# Editing a nanobody against a nucleotidyltransferase domain protein

The target is a polymerase beta nucleotidyltransferase domain-containing protein from the Parcubacteria group.

Target sequence: MTLEELKYKTKPVFDKYRIKYAGVFGSFARGEEKKDSDMDIMIDYHRPFSLLDLIGLENALKDLLQKKVDIVTENGASKYMKSGMLKDLKVFYGSR

Starting nanobody, numbered sequentially along the chain: EVQLVESGGGLVQAGGSLRLSCVASGISSRLRSMAWYRQPPGNERDWVATIVSELLLYADSVKGRFTVSRDNAKNTLYLQMNSLEPEDTATYYCWDIVSDIWGQGTLVTVSS

Here is the predicted structure of the unmutated complex.
Amino acid sequence: MTLEELKYKTKPVFDKYRIKYAGVFGSFARGEEKKDSDMDIMIDYHRPFSLLDLIGLENALKDLLQKKVDIVTENGASKYMKSGMLKDLKVFYGSR
Amino acid sequence: EVQLVESGGGLVQAGGSLRLSCVASGISSRLRSMAWYRQPPGNERDWVATIVSELLLYADSVKGRFTVSRDNAKNTLYLQMNSLEPEDTATYYCWDIVSDIWGQGTLVTVSS
Repeated sequence: MTLEELKYKTKPVFDKYRIKYAGVFGSFARGEEKKDSDMDIMIDYHRPFSLLDLIGLENALKDLLQKKVDIVTENGASKYMKSGMLKDLKVFYGSR
Repeated sequence: EVQLVESGGGLVQAGGSLRLSCVASGISSRLRSMAWYRQPPGNERDWVATIVSELLLYADSVKGRFTVSRDNAKNTLYLQMNSLEPEDTATYYCWDIVSDIWGQGTLVTVSS
């Protein structure tokens, strides 16, 4: 799945949840994903944004992509791990 | 082999209504992640509506006039179009997002 396909499939859902940006990182961003790999996605959002919104977003992305997604919010990432995530980050929705 | 077949298009006067159908064949699908797109003559394909999980999402241009529904027993996705305007003239496509399969399209022409 290309980043363009990913953008195209997910845009209405990210619009719904008022997501500021979304990007892939980890193995998908490096082109090293395996068939069963989870997709690692970093997001930021416009407030308000509740835990229920995050769960709803995750469930919708899982259904759209038929794949487990691991969502990390920019504010929720550990500062010690964030630099590695950002290094690989490929934004496919919105702008950081 | 998975196929999507749209039907229900035709010529209708402004203010009228049409119901489009999209029948999925070749799979026993729940139609969980589906969309409607349209391509006006001479223009790019525009998003109309998406159904995913428990979400029904509509483009601003069709909110309040169009309704998506599904009948899983019939493997059919519907687009109910009310208060049609000449600007709704387009070929309408259904899209199975998971399999990335598009139907062939059904033409809707709205005359003034």

All structures and binding changes here are computed predictions, not experimental observations.

1. Would alanine in place of Ser33 (CDR1), phenylalanine in place of Leu55 (CDR2), arginine in place of Val98 and asparagine in place of Asp100 (both CDR3) tighten or loosen the predicted grip? Loosen it greatly, so the starting design remains the running best. There, Ser33 hydrogen-bonds to the backbone of target Asp63, Leu55 and Val98 rest on target Tyr17 and Gln66, and Asp100 lies near the like-charged target Glu5. The variant has no reliable placement on the target, and no single edit can be blamed.

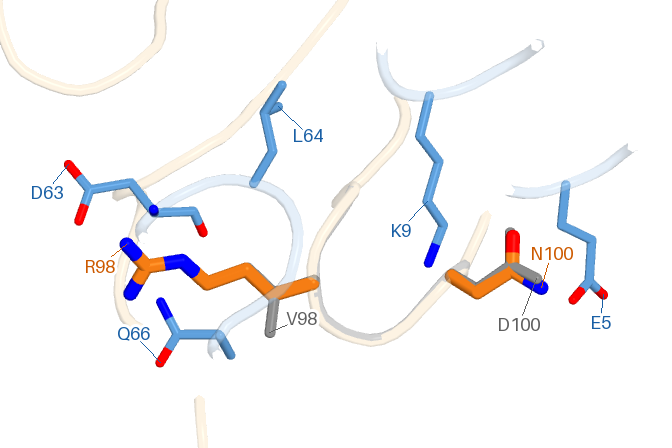
Arginine in place of Val98 and asparagine in place of Asp100, overlaid on the earlier pose near target Glu5 and Gln66, with old side chains gray, new ones orange and target residues blue. The close-ups each come from a single predicted structure, whose polar contacts are dashed; only those that persist from model to model count as bonds in the text.

2. Is a binder with lysine in place of Arg32 (CDR1), glycine in place of Glu54 (CDR2), arginine in place of Ser99 and asparagine in place of Asp100 (both CDR3) predicted to be stronger, weaker or unchanged? Stronger, and it becomes the running best. Position 32 trades a salt bridge with target Asp63 for a hydrogen bond to target Gln66, and binder Leu55 gains contact with target Lys16. Positions 54 and 99 make no lasting contact before or after. Neutral Asn100 only grazes target Glu5 but plausibly relieves a repulsion, though the credit belongs to the four edits together.

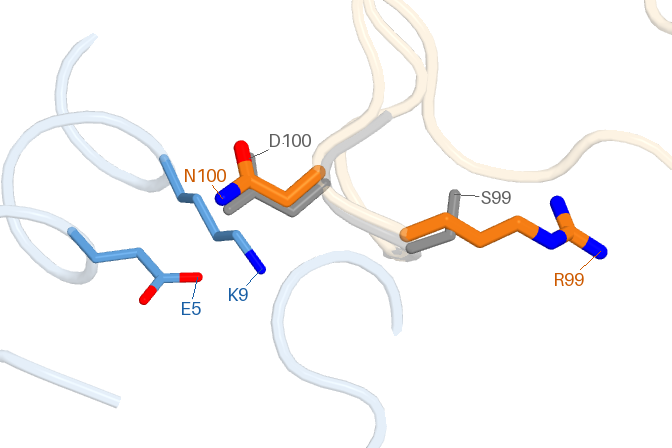
Asparagine in place of Asp100 and arginine in place of Ser99, with target Glu5 and Lys9.

3. What is the call on glutamate in place of Ser33 in CDR1: keep, cut or indifferent? Cut, as predicted binding worsens. Serine only brushes target Asp63 and Leu64 in the running best. Glutamate packs against both, but brings its negative charge close to that of Asp63, and binder Lys32 loses its hydrogen bond to target Gln66. Repulsion probably outweighs the added contact.

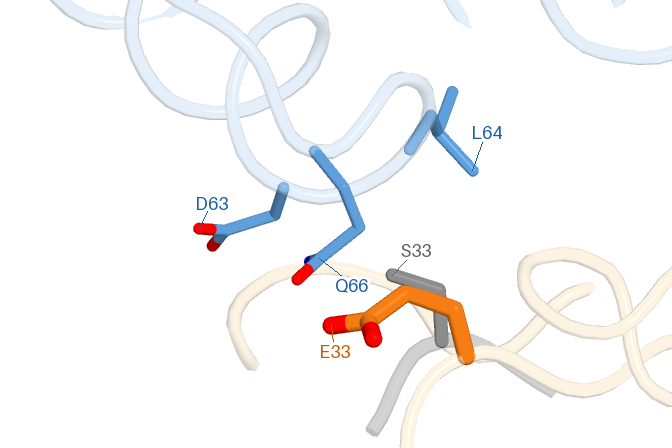
Glutamate in place of Ser33, with target Asp63, Leu64 and Gln66.

4. Does the binder stick better with alanine in place of Ser33 (CDR1), arginine in place of Thr50 (CDR2), leucine in place of Ile97 and methionine in place of Asn100 (both CDR3)? No, it is predicted to bind far worse, with no dependable pose. Ser33, Thr50 and Asn100 touch the target only lightly, while Ile97 packs against target Lys9 and Leu64 and makes a backbone hydrogen bond with Lys9. A long arginine might crowd target Pro12, which Thr50 just reaches, but the cause is unresolved.

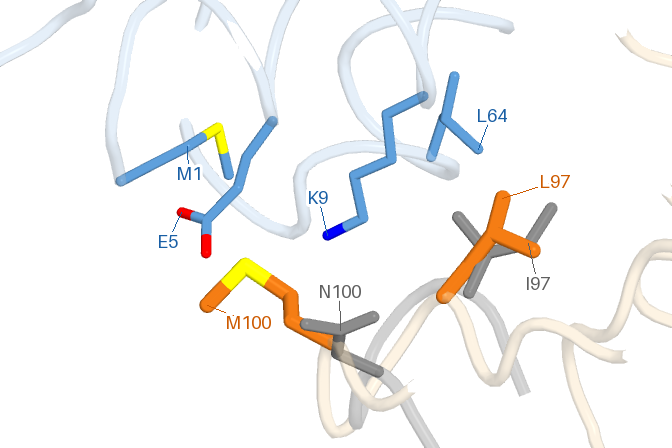
Leucine in place of Ile97 and methionine in place of Asn100, with target Glu5, Lys9 and Leu64.

5. With alanine in place of Val98 in CDR3, would the binder hold on more firmly? Yes, more firmly by prediction, and this variant is the new running best. Alanine packs against target Gln66 as valine does, while binder Ser33 gains a hydrogen bond to the backbone of target Asp63 and contact with target Leu64. Removing valine's branches may let the neighboring loops settle closer.

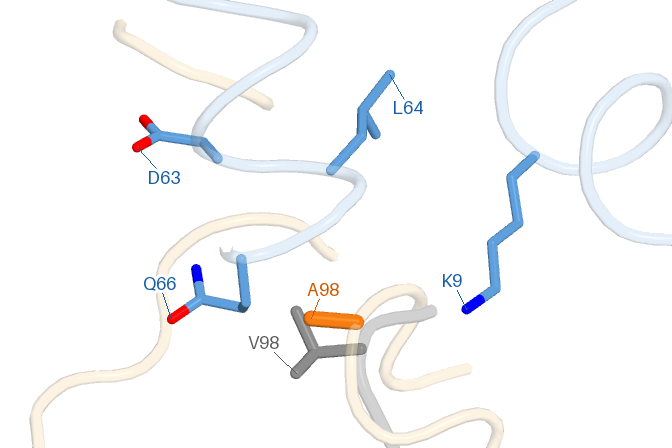
Alanine in place of Val98, with target Asp63, Leu64 and Gln66.

6. Say we put threonine in place of Ala98 in CDR3: gain, loss or no real change? A predicted loss. Threonine keeps the contact with target Gln66 and adds a hydrogen bond to the backbone of target Asp63, but binder Ser33 loses its own bond to that backbone. One bond merely replaces another, and threonine, branched like valine, probably fits less comfortably.

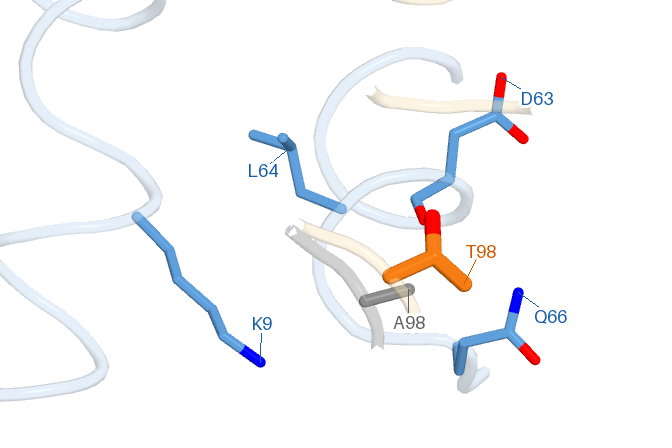
Threonine in place of Ala98, with target Asp63 and Gln66.

7. Would tyrosine in place of Leu57 in CDR2 tighten or loosen the grip? Loosen it sharply, the prediction says, leaving no convincing pose. Leucine nestles against Pro12, Val13 and Lys16 on a target helix, a patch whose hydrocarbon groups suit a greasy side chain. Tyrosine's larger, flat ring probably cannot fit the same space.

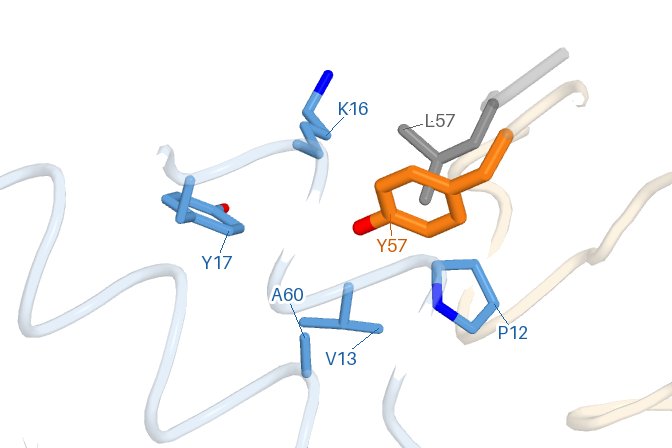
Tyrosine in place of Leu57, with target Pro12, Val13 and Lys16.

8. Stronger, weaker or unchanged: where does a variant fall with glycine in place of Lys32 (CDR1) and, in CDR2, asparagine in place of Thr50, methionine in place of Ser53 and proline in place of Leu57? It is predicted to be much weaker and finds no trustworthy pose. Lys32 and Thr50 have only glancing contacts to lose. Ser53, however, hydrogen-bonds to target Asp63 and the backbone of target Asn59, and Leu57 covers the target's Pro12 patch. Giving up both that hydroxyl and that packing could be costly, although neither edit is isolated here.

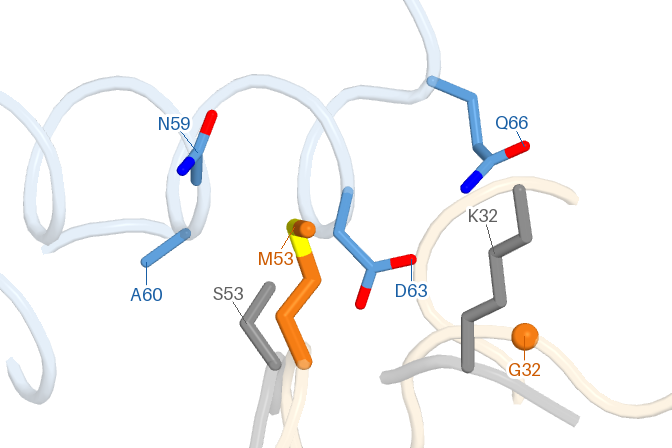
Methionine in place of Ser53 and glycine in place of Lys32, with target Asn59, Asp63 and Gln66.

9. Should we keep, cut or shrug at asparagine in place of Ser33 (CDR1), phenylalanine in place of both Leu55 and Leu57 (CDR2), and isoleucine in place of Asn100 (CDR3)? Cut them, since predicted binding falls steeply and the variant cannot be placed with confidence. In the running best, Ser33 meets target Asp63 and Leu64, Leu55 rests on target Tyr17, and Asn100 now hydrogen-bonds to target Glu5. Isoleucine's side chain cannot make that bond, and another ring at 57 is suspect, but the effects are entangled.

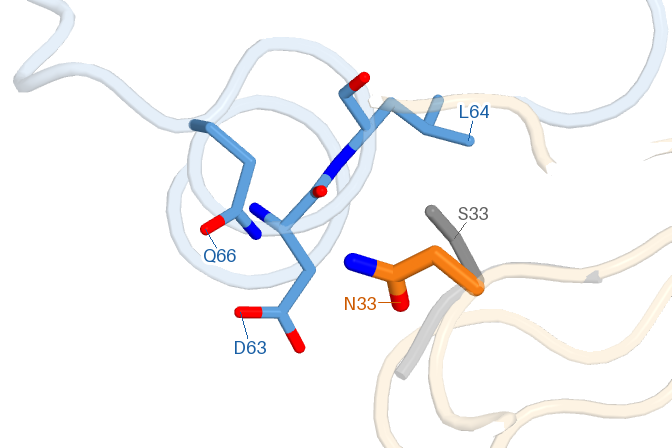
Asparagine in place of Ser33, overlaid on the earlier pose with target Asp63, Leu64 and Gln66.

10. Does alanine in place of Ser33 in CDR1, on its own, make the binder stick better? Yes, predicted binding improves, and the edit joins the running best. Alanine gives up the hydrogen bond to the backbone of target Asp63 but keeps packing on target Leu64, and binder Ser53 gains contact with target Ala60. A methyl group likely suits the greasy leucine better than a hydroxyl does. This same edit appears in variants 1 and 4, so a poor combination can conceal a useful member.

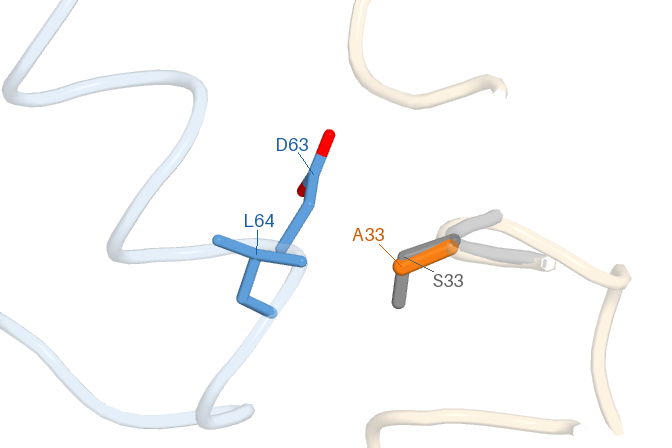
Alanine in place of Ser33, with target Asp63 and Leu64.

11. Had the binder carried serine in place of Ala98 in CDR3, would it hold the target more firmly? No, the predicted hold is about the same, and alanine stays. Both residues pack against target Gln66. Serine has a hydroxyl like threonine but lacks the branch, which suggests that shape matters more than polarity here.

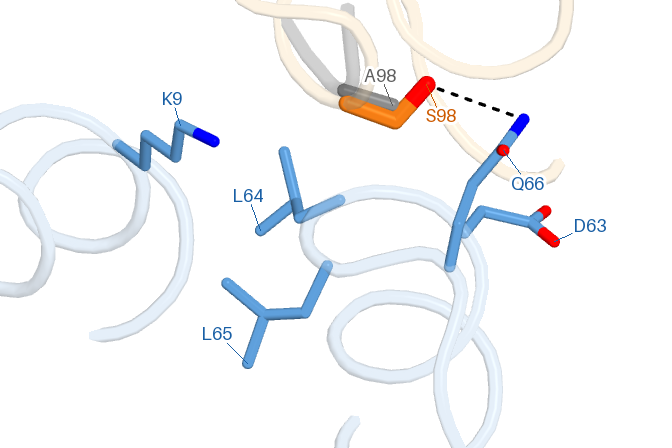
Serine in place of Ala98, with target Asp63, Leu64 and Gln66.

12. Suppose we introduce only phenylalanine in place of Leu57 in CDR2: gain, loss or little change? A large predicted loss. Leucine's fit against target Pro12, Val13 and Lys16 gives way to a complex with no reliable pose. Phenylalanine is tyrosine without the hydroxyl, so the ring itself appears to be the trouble.

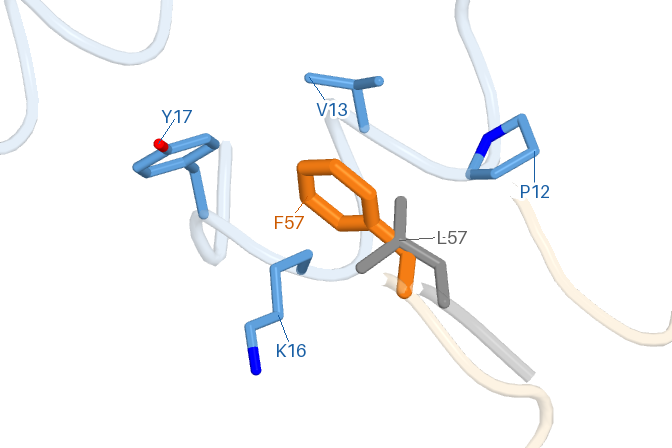
Phenylalanine in place of Leu57, with target Pro12, Val13 and Lys16.

13. Does the grip tighten or loosen with leucine in place of Val52 and phenylalanine in place of Ser53, Leu57 (all CDR2) and Asn100 (CDR3)? It is predicted to loosen greatly, and no credible pose emerges. Val52 normally packs against target Ala60 and Leu64, while Ser53 and Asn100 supply hydrogen bonds that phenylalanine's ring cannot. Since the edit at 57 is very damaging alone, this variant says little about the other three.

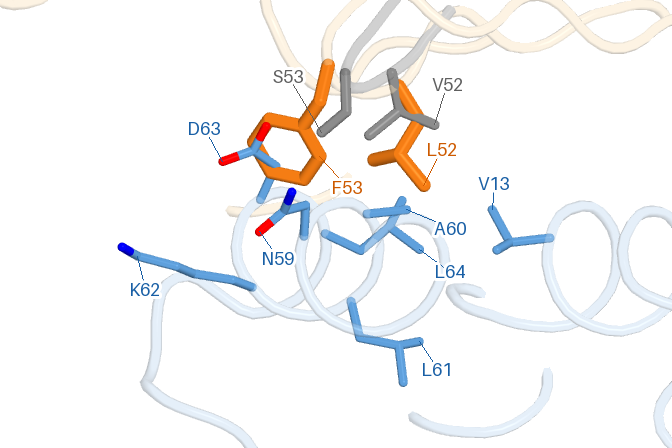
Phenylalanine in place of Ser53 and leucine in place of Val52, overlaid on the earlier pose with target Asn59, Ala60, Asp63 and Leu64.

14. Is a binder with valine in place of Ala98, the original CDR3 residue, stronger, weaker or unchanged? Much weaker, by prediction. Valine still packs against target Gln66, but binder Val52 and Ser53 both lose contact with target Ala60. The branched side chain may prop the binder away from that helix, so that an edit in CDR3 is felt in CDR2.

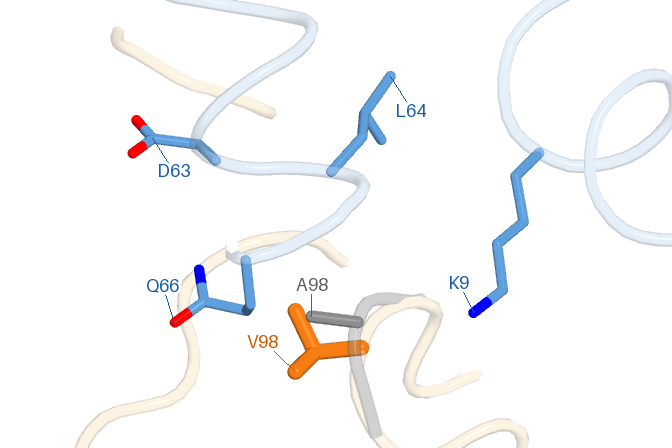
Valine in place of Ala98, with target Asp63, Leu64 and Gln66.

15. Keep, cut or indifferent: what about proline in place of Leu57 in CDR2? Cut, because predicted binding is far worse. Proline touches target Pro12 but no longer reaches Val13 or Lys16. Binder Leu55 picks up contact with Val13, while binder Asn100 loses its hydrogen bond to target Glu5. Proline seems too short to cover the patch, and its rigid backbone may also distort the loop.

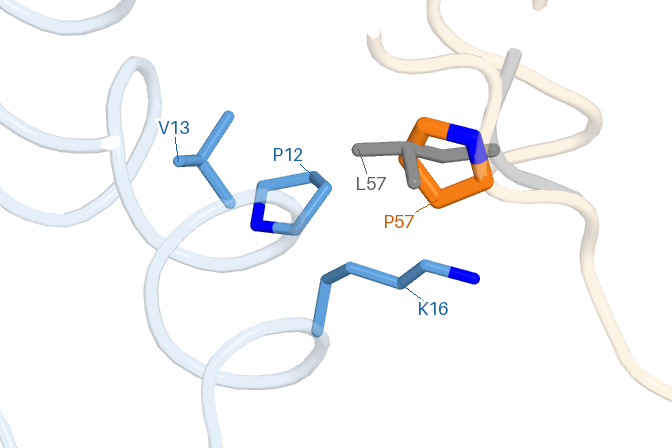
Proline in place of Leu57, with target Pro12, Val13 and Lys16.

16. Does proline in place of Ala33 in CDR1 help the binder stick? No, predicted binding worsens. Proline retains alanine's contact with target Leu64 and adds one with target Asp63, so the contacts do not explain the decline. Backbone strain or crowding is a possibility.

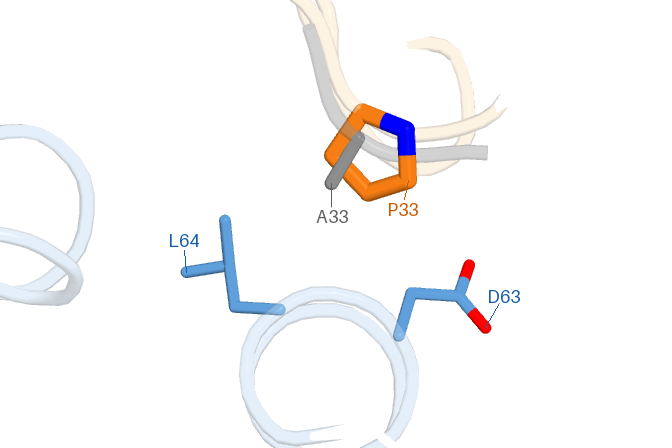
Proline in place of Ala33, with target Asp63 and Leu64.

17. Would the hold be firmer with tyrosine in place of both Ala33 (CDR1) and Val52 (CDR2), tryptophan in place of Ala98 and threonine in place of Asn100 (both CDR3)? No, it is predicted to be far less firm, with no settled pose. Three small residues that pack against target Ala60, Leu64 and Gln66 become large rings, and the asparagine bonded to target Glu5 is replaced. Crowding is likely, though it cannot be pinned on one edit.

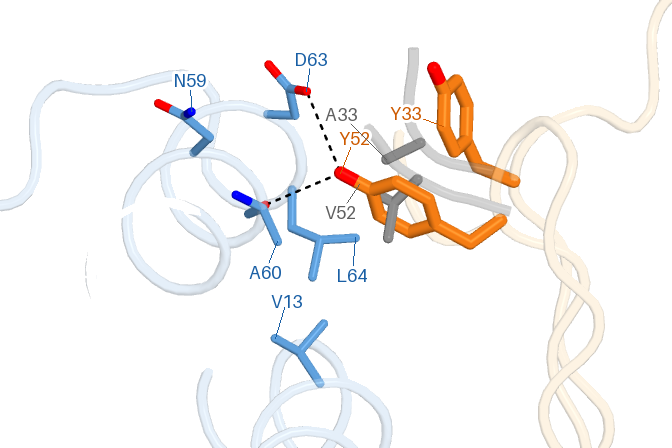
Tyrosine in place of both Val52 and Ala33, with target Ala60, Asp63 and Leu64.

18. Say we combine serine in place of Ala33 (CDR1), isoleucine in place of Val52, proline in place of Ser53 (both CDR2) and leucine in place of Ile97 (CDR3): gain, loss or no real change? A heavy predicted loss. Ser33 bonds to the backbone of target Asp63 and binder Tyr37 to that of target Tyr8, while Leu97 keeps isoleucine's contacts. But positions 33 and 52 both lose target Leu64, and Pro53 merely packs on Asp63, forfeiting serine's hydrogen bonds. These losses plausibly outweigh the gains, though their shares are unknown.

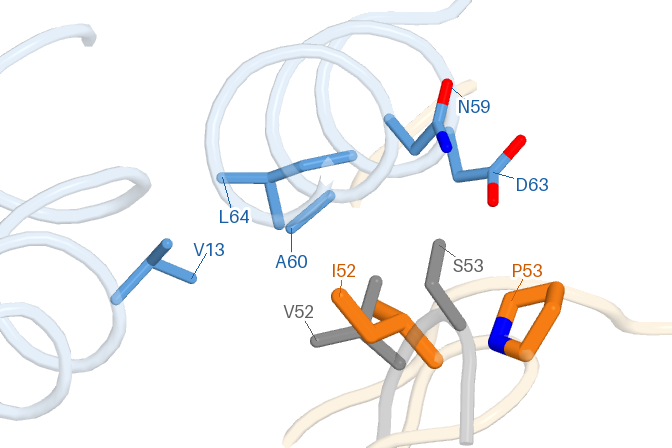
Isoleucine in place of Val52 and proline in place of Ser53, with target Asn59, Ala60, Asp63 and Leu64.

The best design overall is variant 10, which has a confidently modelled interface and is predicted to bind far better than the start. It carries forward Lys32, Gly54, Arg99 and Asn100 from variant 2 and Ala98 from variant 5, and adds Ala33.

Final sequence: EVQLVESGGGLVQAGGSLRLSCVASGISSRLKAMAWYRQPPGNERDWVATIVSGLLLYADSVKGRFTVSRDNAKNTLYLQMNSLEPEDTATYYCWDIARNIWGQGTLVTVSS

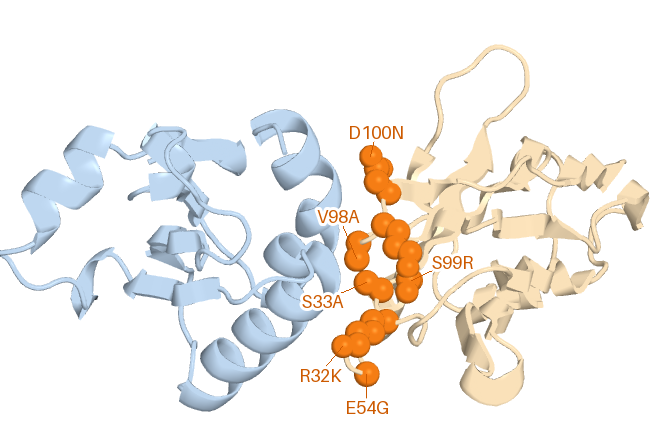
The whole final complex, with the target pale blue, the binder pale orange and side chains that differ from the start as orange spheres.

The predictions favor a close fit against two helical stretches of the target. On the first, binder Leu57 covers target Pro12, Val13 and Lys16, and leucine fares much better there than an aromatic ring or proline. Binder Tyr37, Trp47, Trp95 and Trp102, never edited, pack among target Tyr8, Lys9 and Pro12, while binder Ile97 spans target Lys9 and Leu64. Neutral Asn100 hydrogen-bonds to target Glu5, although its benefit is never tested alone.

On the second stretch and the loop after it, the predictions favor small side chains: alanine at binder position 33 against target Leu64, and alanine or serine at 98 against target Gln66. Binder Val52 packs on target Ala60 and Leu64, and binder Ser53 hydrogen-bonds to target Asn59 and Asp63. Both seem worth keeping, though they are only ever changed in combinations. The predictions argue against glutamate or proline at 33, branched valine or threonine at 98, and assuming that an extra contact or hydrogen bond means a better binder.